# Edits to a minibinder against YceI

The target was YceI from Tepidicaulis.

Target sequence: MFPARRFARHLSLCLTLLLMNAAAAQASGWVLVKEESTLTFEATQGGKPFTGRFENFTADITLDPENLKTASIRAEIDTASVKTGAGDRDGALPGSQWFNSSNFPMAIFQSESVRRVDGNEYVAEGTLTLKGVSNPLALPFTLEIDGDTAHAKGSVVIDRLAFKVGEGEMATPGIAGLQVTVNVDVTATR

Starting binder sequence: MNYDYLDKEEVEELIKRAIELVDDEKDRERFKNLLKRFRKGEIAADDPKFGLLYGYLEYLERQA

Predicted structure:
């Protein structure tokens, strides 16, 4: 009589604690909805504007707007997944003078802090590693949370030569502009 | 110029044309180095960079 009743109570308490811990972990963790998320950039080539996108990227997101000290954003971008709508650009960009994707397949952004600027406006400060070169990067973004769905939009200008993207004759600004505007439009759920 | 049909001679002429038209001396030296590497056979004529260079040549010709 004692062992069965006490055992059943301990099992119920353990199961409740496991469910509470799983729920608490997911309350601050966000899962990227890839089909509703884009990573694009705007640049020039031969003086003509073009848009590129990376078709494959992931993000590990911990973000509680009520406790930003615990925030962590890590994005990994498959540089060979770039598409620009032009065969010559798409052929060149993974190559050794550009992304060098065979040696550096992933660009990585890792946040070091996330702070609120005003209202729904935030800044993720961290490091972008691209082509094996690491530089500080501050990504301003807006965040809108509706229940269990978050939508974030951000934009930042990058100097491609700071990452050695476009080496040798490809460093020539007329071939491709030095400033690249990166746009992030992310949907995530919890 | 039609990139789809560029043979070795056409690529060489593309690079020479860029060397002629570029105003910046540092850029001219880069293209002179490119020509040297191409003549040595270090770069295939179908390398995608020559499509990018073709676009730049069109840009330079608009400036001339």
């Amino acid at each position: 009589m004692f062992p069965a009743r006490r055992f059943a109570r301990h099992l119920s308490l353990c199961l409740t604690l496991l469910l509470m811990n799983a729920a608490a972990a997911q309350a601050s963790g966000w899962v990227l909805v890839k089909e509703e998320s884009t990573l694009t950039f705007e640049a020039t080539q031969g003086g003509k504007p073009f848009t590129g996108r990376f078709e494959n990227f992931t993000a590990d997101i911990t973000l509680d707007p009520e406790n930003l000290k615990t925030a962590s954003i890590r994005a990994e971008i498959d540089t060979a997944s770039v598409k620009t709508g032009a065969g010559d650009r798409d052929g060149a960009l993974p190559g050794s003078q550009w992304f060098n994707s065979s040696n550096f397949p992933m660009a990585i952004f890792q946040s070091e802090s996330v702070r609120r600027v005003d209202g729904n406006e935030y800044v993720a400060e961290g490091t972008l590693t691209l082509k094996g070169v690491s530089n500080p990067l501050a990504l301003p973004f807006t965040l809108e949370i509706d229940g269990d769905t978050a939508h974030a939009k951000g934009s930042v200008v990058i100097d491609r030569l700071a990452f050695k993207v476009g080496e040798g004759e490809m460093a020539t600004p007329g071939i491709a502009g030095l400033q690249v505007t990166v746009n992030v439009d992310v949907t995530a759920t919890r | 110029m039609n990139y789809d049909y560029l043979d070795k001679e056409e690529v060489e002429e593309l690079i020479k044309r860029a060397i002629e038209l570029v105003d910046d001396e540092k850029d001219r030296e880069r293209f002179k180095n490119l020509l040297k590497r191409f003549r040595k056979g270090e770069i295939a004529a179908d390398d995608p960079k020559f499509g990018l260079l073709y676009g730049y040549l069109e840009y330079l010709e608009r400036q001339a």

All structures and outcomes were computed rather than measured, each effect coming from a comparison of predicted interfaces.

## 1. R30Y+G55A

R30Y+G55A was expected to reduce affinity greatly relative to the starting design, the initial running best. In the binder, R30 of helix 2 had rested against target loop residues G168 and E169, while G55 of helix 3 had grazed target Q45 and G46. The candidate could not be placed reliably on the target. Losing a flexible cation beside a glutamate, or adding a methyl group where space was short, might have been responsible.

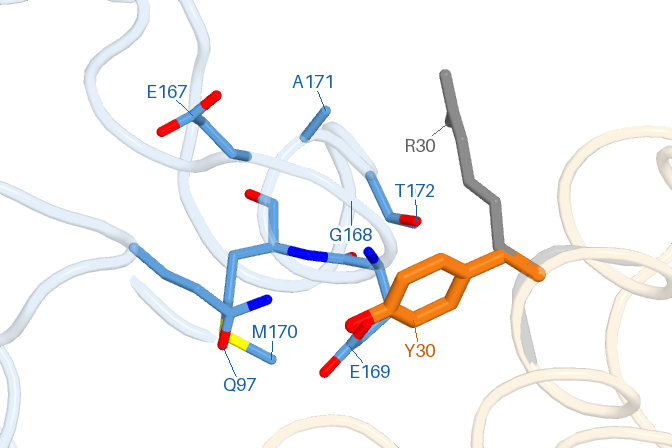
R30Y laid onto the earlier pose near target G168 and E169, with the old side chain gray, the new one orange and target residues blue. Here and below, any dashes link polar atoms that lie close in one sampled model; the text goes by what most predictions agree on, which may be fewer bonds.

## 2. L34S+P48G

With L34S+P48G, computed binding went down sharply. Binder L34, in helix 2, had lain against target E169, and binder P48, in helix 3, against G91 and A92 of a target helix. No dependable binding mode remained. Both edits removed nonpolar surface, and glycine may also have loosened the backbone.

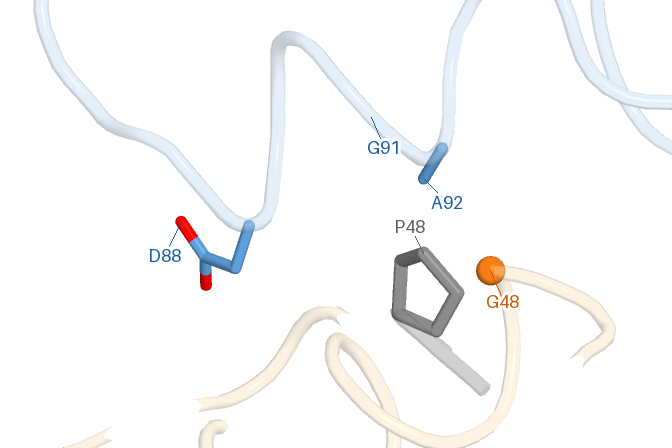
P48G beside target D88, G91 and A92.

## 3. F31L+K49I

F31L+K49I scored above the running best, and both edits were carried forward. In helix 2, binder F31 had touched target E169, T172 and I175, whereas leucine made no lasting contact. In helix 3, I49 still packed against target M170 but gave up the lysine's hydrogen bond to Q97 and salt bridge with E169.

New packing appeared between binder R30 and target A171, binder R37 and target E169, and binder Y59 and target G174. A nonpolar neighbour for M170 and a slight resettling of the helices may have outweighed the losses, though neither edit was tested alone.

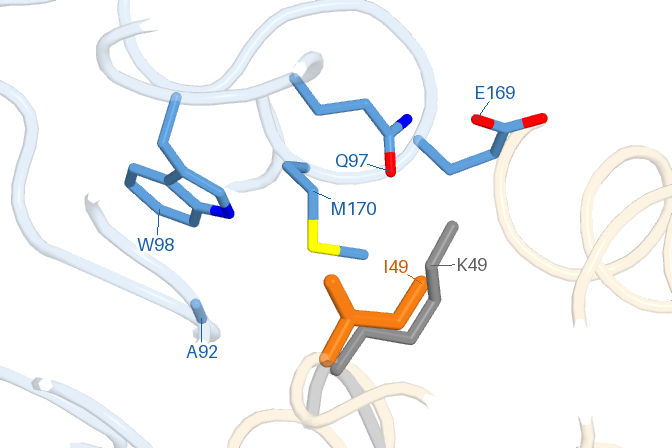
K49I among target Q97, W98, E169 and M170.

## 4. Y3K+L52Y

The Y3K+L52Y candidate was expected to be a much weaker binder. Y3, in the binder's N-terminal loop, had only brushed target D88. Binder L52, in helix 3, had nestled among target Q45, R89, A92 and W98, with a backbone hydrogen bond to Q45. The candidate's placement was uncertain, perhaps because tyrosine was too large and polar for that recess.

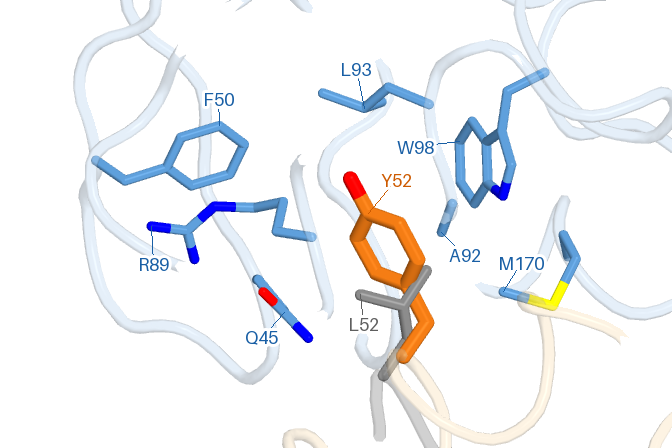
L52Y among target Q45, R89, A92 and W98.

## 5. R30E+L52W

Computed binding fell steeply with R30E+L52W. Binder R30 had been lying against target E169 and A171, so glutamate would have brought like charges together. Tryptophan, meanwhile, needed far more room than binder L52 had occupied beside target A92 and W98. Either problem could explain why no trustworthy complex emerged.

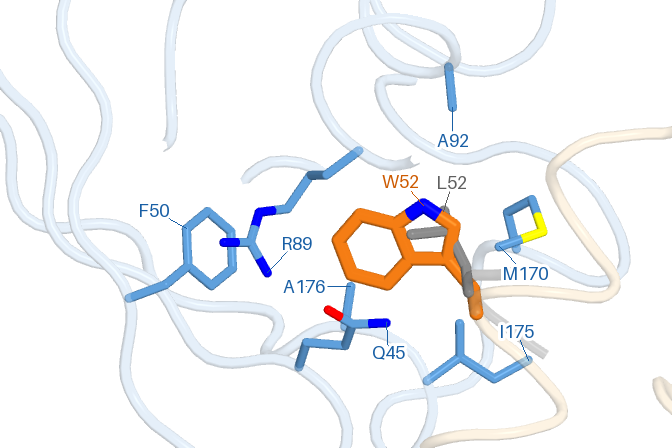
L52W near target Q45, R89, A92 and M170.

## 6. Y3R+L52M

Y3R+L52M scored far below the running best. Binder R3 formed no persistent contact, despite a charge complementary to target D88. Binder M52 kept the backbone hydrogen bond and the packing with target Q45, A92 and W98, but lost R89. These modest changes did not fully explain the drop, although leucine's branched shape may have fitted better than a flexible chain.

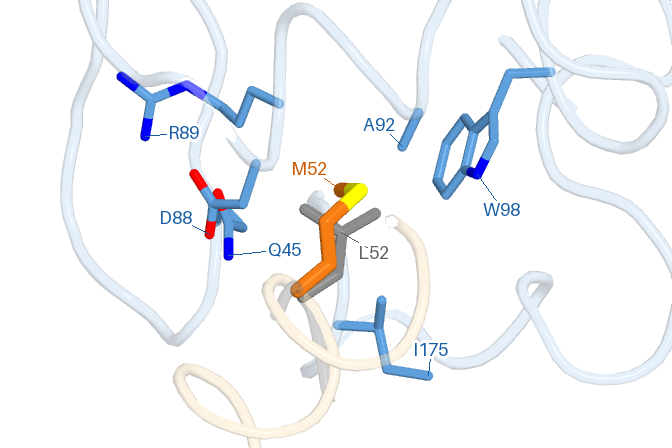
L52M among target Q45, R89, A92 and W98.

## 7. Y5G+L6F

Y5G+L6F left computed binding essentially unchanged and was not kept. Both positions lay in the binder's N-terminal loop, and neither engaged the target steadily before or after. Binder Y3 gained packing against target G87, to no evident benefit.

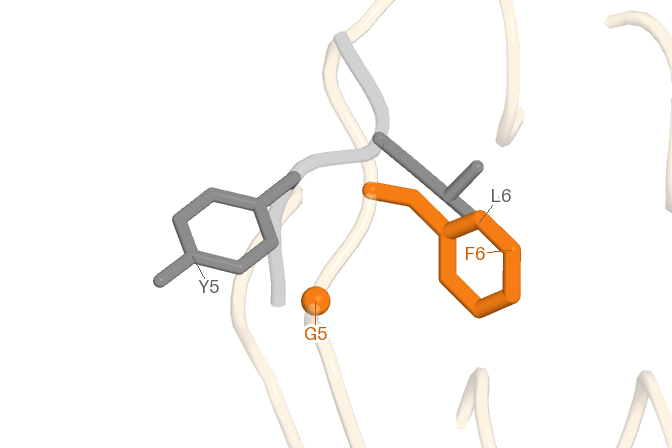
Y5G and L6F, with no target residue close enough to be drawn.

## 8. Y3N+L34N

A large reduction in affinity was expected from Y3N+L34N. Small polar amides replaced the binder's ring near target D88 and the leucine that had leaned on target E169, and the predicted arrangement became unreliable. As with the earlier serine, position 34 may have missed a nonpolar surface for the glutamate's carbon chain.

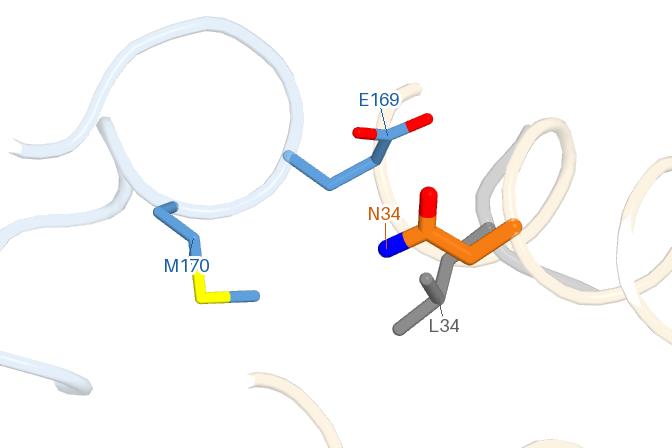
L34N laid onto the earlier pose beside target E169 and M170.

## 9. D4E+Y5G

D4E+Y5G scored about level with the running best, which stayed in place. Neither of these binder loop positions had a regular partner on the target in either design. Lengthening the acid and removing the ring therefore appeared to matter little.

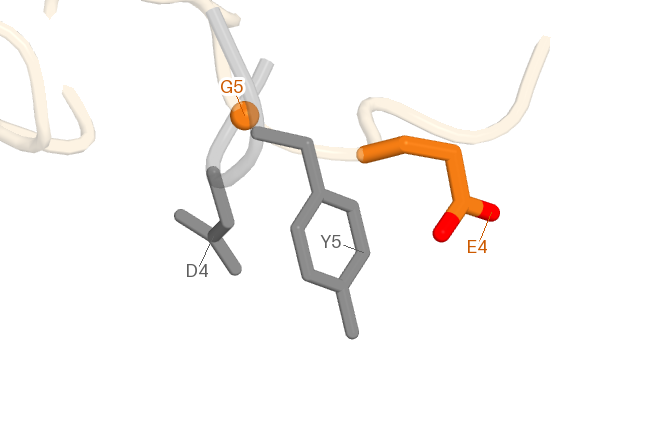
D4E and Y5G, with the old binder laid onto the new pose and no target residue near enough to be drawn.

## 10. N33F+P48K

N33F+P48K was expected to make a far weaker binder. N33, in binder helix 2, had been in faint contact with target E169, and binder P48 had sat on target G91 and A92. The candidate found no convincing position. Phenylalanine offered the glutamate no hydrogen bond, and a long, charged lysine may have suited that shallow helical surface poorly.

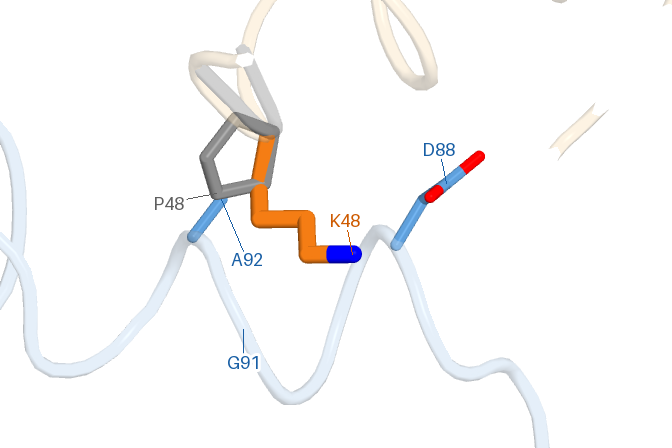
P48K beside target D88, G91 and A92.

## 11. L34F+Y56E

For L34F+Y56E, computed binding went down heavily. Binder L34 had adjoined target E169, while Y56, in binder helix 3, had covered target loop residues T172, G174 and I175. The resulting complex was too uncertain to interpret. Glutamate would plausibly have been a poor cover for that uncharged patch, and a ring at position 34 may have been too bulky.

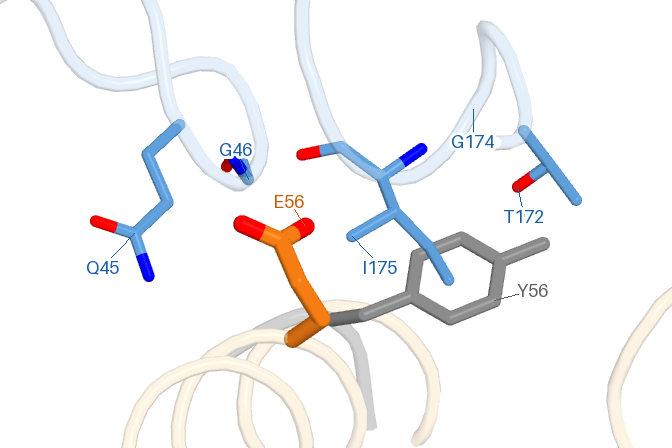
Y56E facing target T172, G174 and I175.

## 12. K8E+L53V

K8E+L53V was expected to enhance affinity, and the candidate became the running best. Binder position 8, in helix 1, had no sustained target contact with either charge. In binder helix 3, V53 lightly touched target M170, which leucine had not done consistently. So small a contact hardly explained the gain, and altered packing within the binder or its change in charge may have contributed.

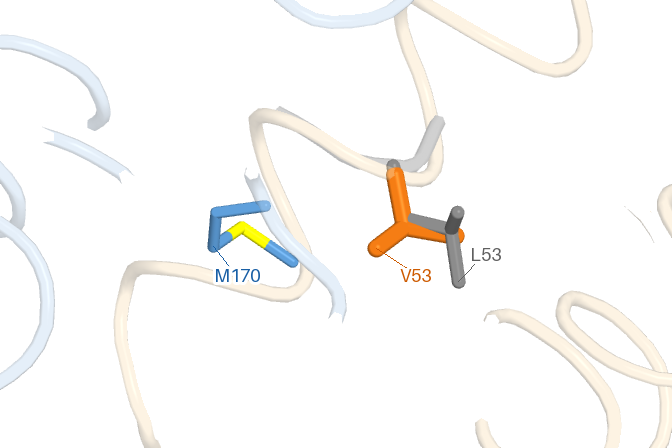
L53V beside target M170.

## 13. L52F+R62W

The L52F+R62W candidate scored well below the running best. Binder F52 retained target Q45, A92 and W98 and reached M170 and I175, but lost R89, while binder P48 slipped off target G91. Near the end of helix 3, binder R62 had donated a hydrogen bond to the backbone of target G46, despite lying close to the similarly charged target K48. Tryptophan held no contact there.

A new salt bridge between binder E58 and target K48 did not compensate. The ring at position 52 may have shifted the helix, making extra contacts at the expense of fit.

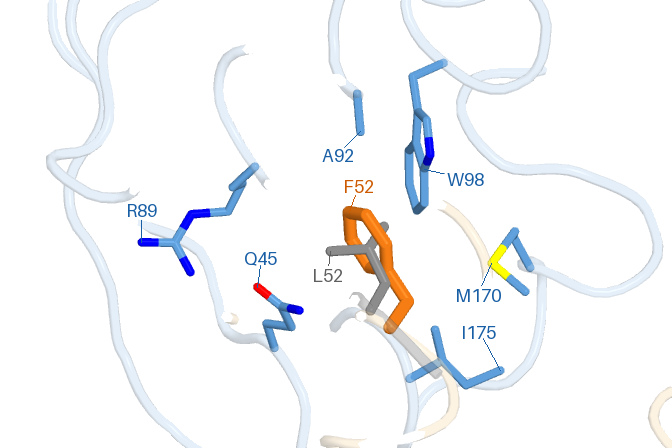
L52F among target Q45, A92, W98, M170 and I175.

## 14. Y5G+Y54K

Computed binding went up with Y5G+Y54K, and both edits were retained. Neither binder position 5, in the loop, nor 54, in helix 3, touched the target steadily before or after, so the contacts offered no explanation. Y5G had twice appeared in neutral candidates, which hinted at a role for Y54K without isolating it.

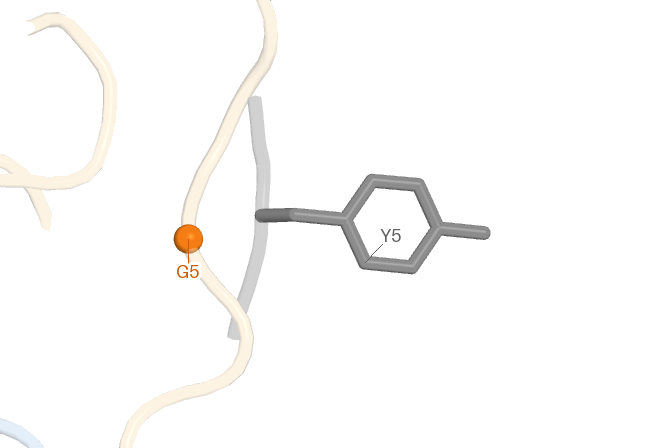
Y5G, with no target residue within drawing range.

## 15. R30Y+Y56F

R30Y+Y56F was expected to weaken binding severely. Binder R30 had met target E169 and A171, and binder Y56 had met target T172, G174 and I175. Once edited, the binder lacked a credible placement. Phenylalanine preserved the ring, but because R30Y had already accompanied one large loss, the value of the hydroxyl at position 56 remained unresolved.

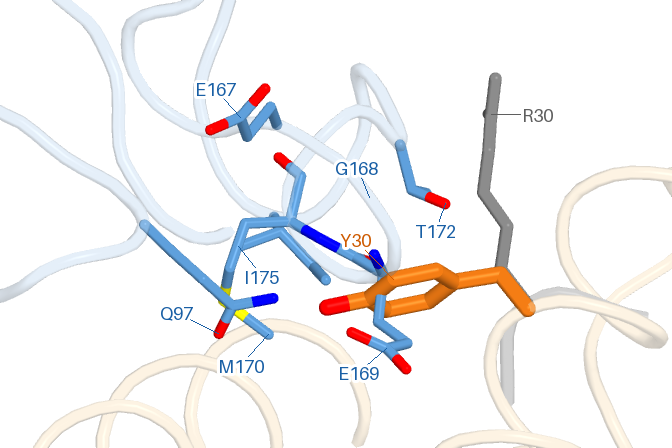
R30Y laid onto the earlier pose near target G168, E169 and T172.

## 16. P48G+L52F

With P48G+L52F, the candidate scored far below the running best. Binder P48 had packed against target D88, G91 and A92, whereas glycine only skimmed A92. Binder F52 kept target Q45, R89 and W98 and added I175, but lost D88 and A92. Binder I49 newly reached target Q97. Both edited positions had thus drawn away from parts of the target helix, a plausible source of the loss.

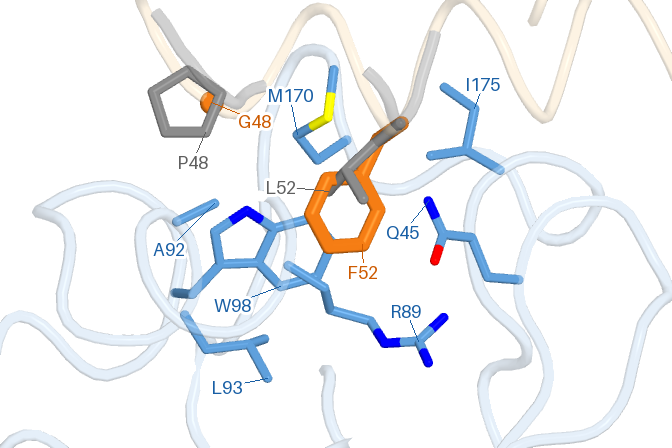
L52F and P48G, with target Q45, R89, A92, W98 and I175.

## 17. R37L+L52V

R37L+L52V sent computed binding down markedly. In helix 2, binder R37 had both packed against target E169 and formed a salt bridge with it, which leucine could not supply. Valine at binder position 52 was probably too short to span target Q45, D88, R89, A92 and W98. With no well-defined complex predicted, the two effects could not be separated.

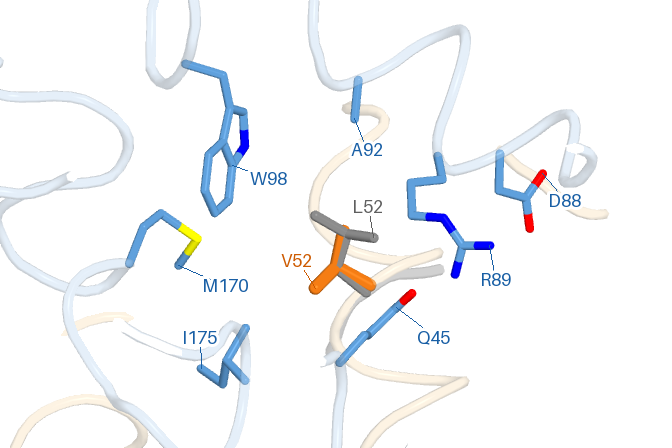
L52V among target Q45, D88, R89, A92 and W98.

## 18. Y3V+R62D

Y3V+R62D was expected to be a weaker binder than the running best. Binder V3 lost the tyrosine's packing on target G87 and D88, and binder L52 also parted from D88. Binder D62 could not donate the side-chain hydrogen bond to the backbone of target G46, and it formed no salt bridge with target K48. Removing the like-charge pairing was evidently not enough to offset these losses.

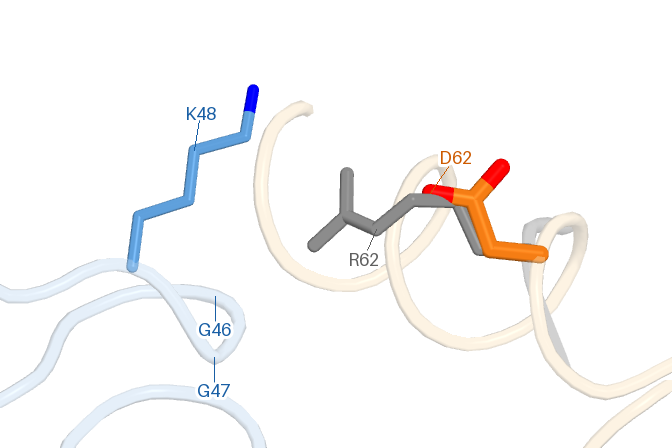
R62D near target G46, G47 and K48.

## The final design and what the predictions favored

The best design overall was candidate 14, which carried Y5G+K8E+F31L+K49I+L53V+Y54K. It scored far above the starting design and had a confidently predicted interface.

Final binder sequence: MNYDGLDEEEVEELIKRAIELVDDEKDRERLKNLLKRFRKGEIAADDPIFGLVKGYLEYLERQA

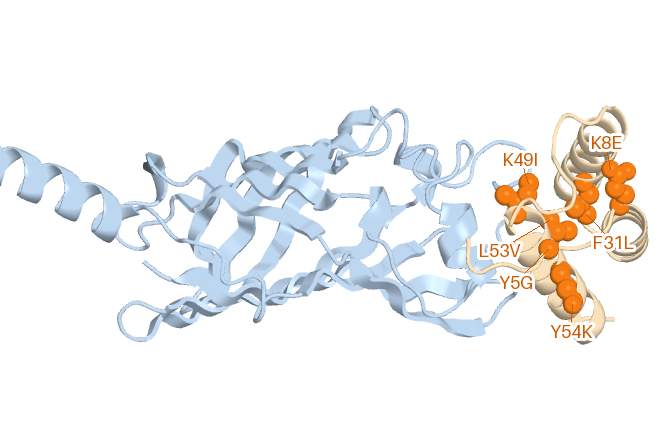
The final complex, with the target pale blue, the binder pale orange and the side chains that differ from the start shown as orange spheres.

Because edits always came in pairs, each preference below was an inference. On binder helix 3, the predictions favored leucine at position 52, among target Q45, D88, R89, A92 and W98; every candidate with an aromatic residue, methionine or valine there scored far lower. They also favored a compact proline at 48 against the target helix, a nonpolar isoleucine at 49 against target M170, and tyrosine at 56 over target T172, G174 and I175. Binder Y59, never edited, lay over target G46, G47 and G174. Arginine at 62, donating to the target's G46 backbone, was preferred despite the nearby positive charge.

On binder helix 2, the predictions favored surrounding target E169 with arginines at 30 and 37, a hydrogen-bonding asparagine at 33 and leucine at 34. Binder D27, also never edited, hydrogen-bonded to target T172. In the binder's N-terminal loop, tyrosine was preferred at position 3, beside target G87 and D88.

The changes to avoid were those that resized binder L52, replaced P48, removed positive charge near target E169, or put an acid over target I175. The predicted gains came from candidates that left these features intact and altered positions at the margin of the interface or away from it.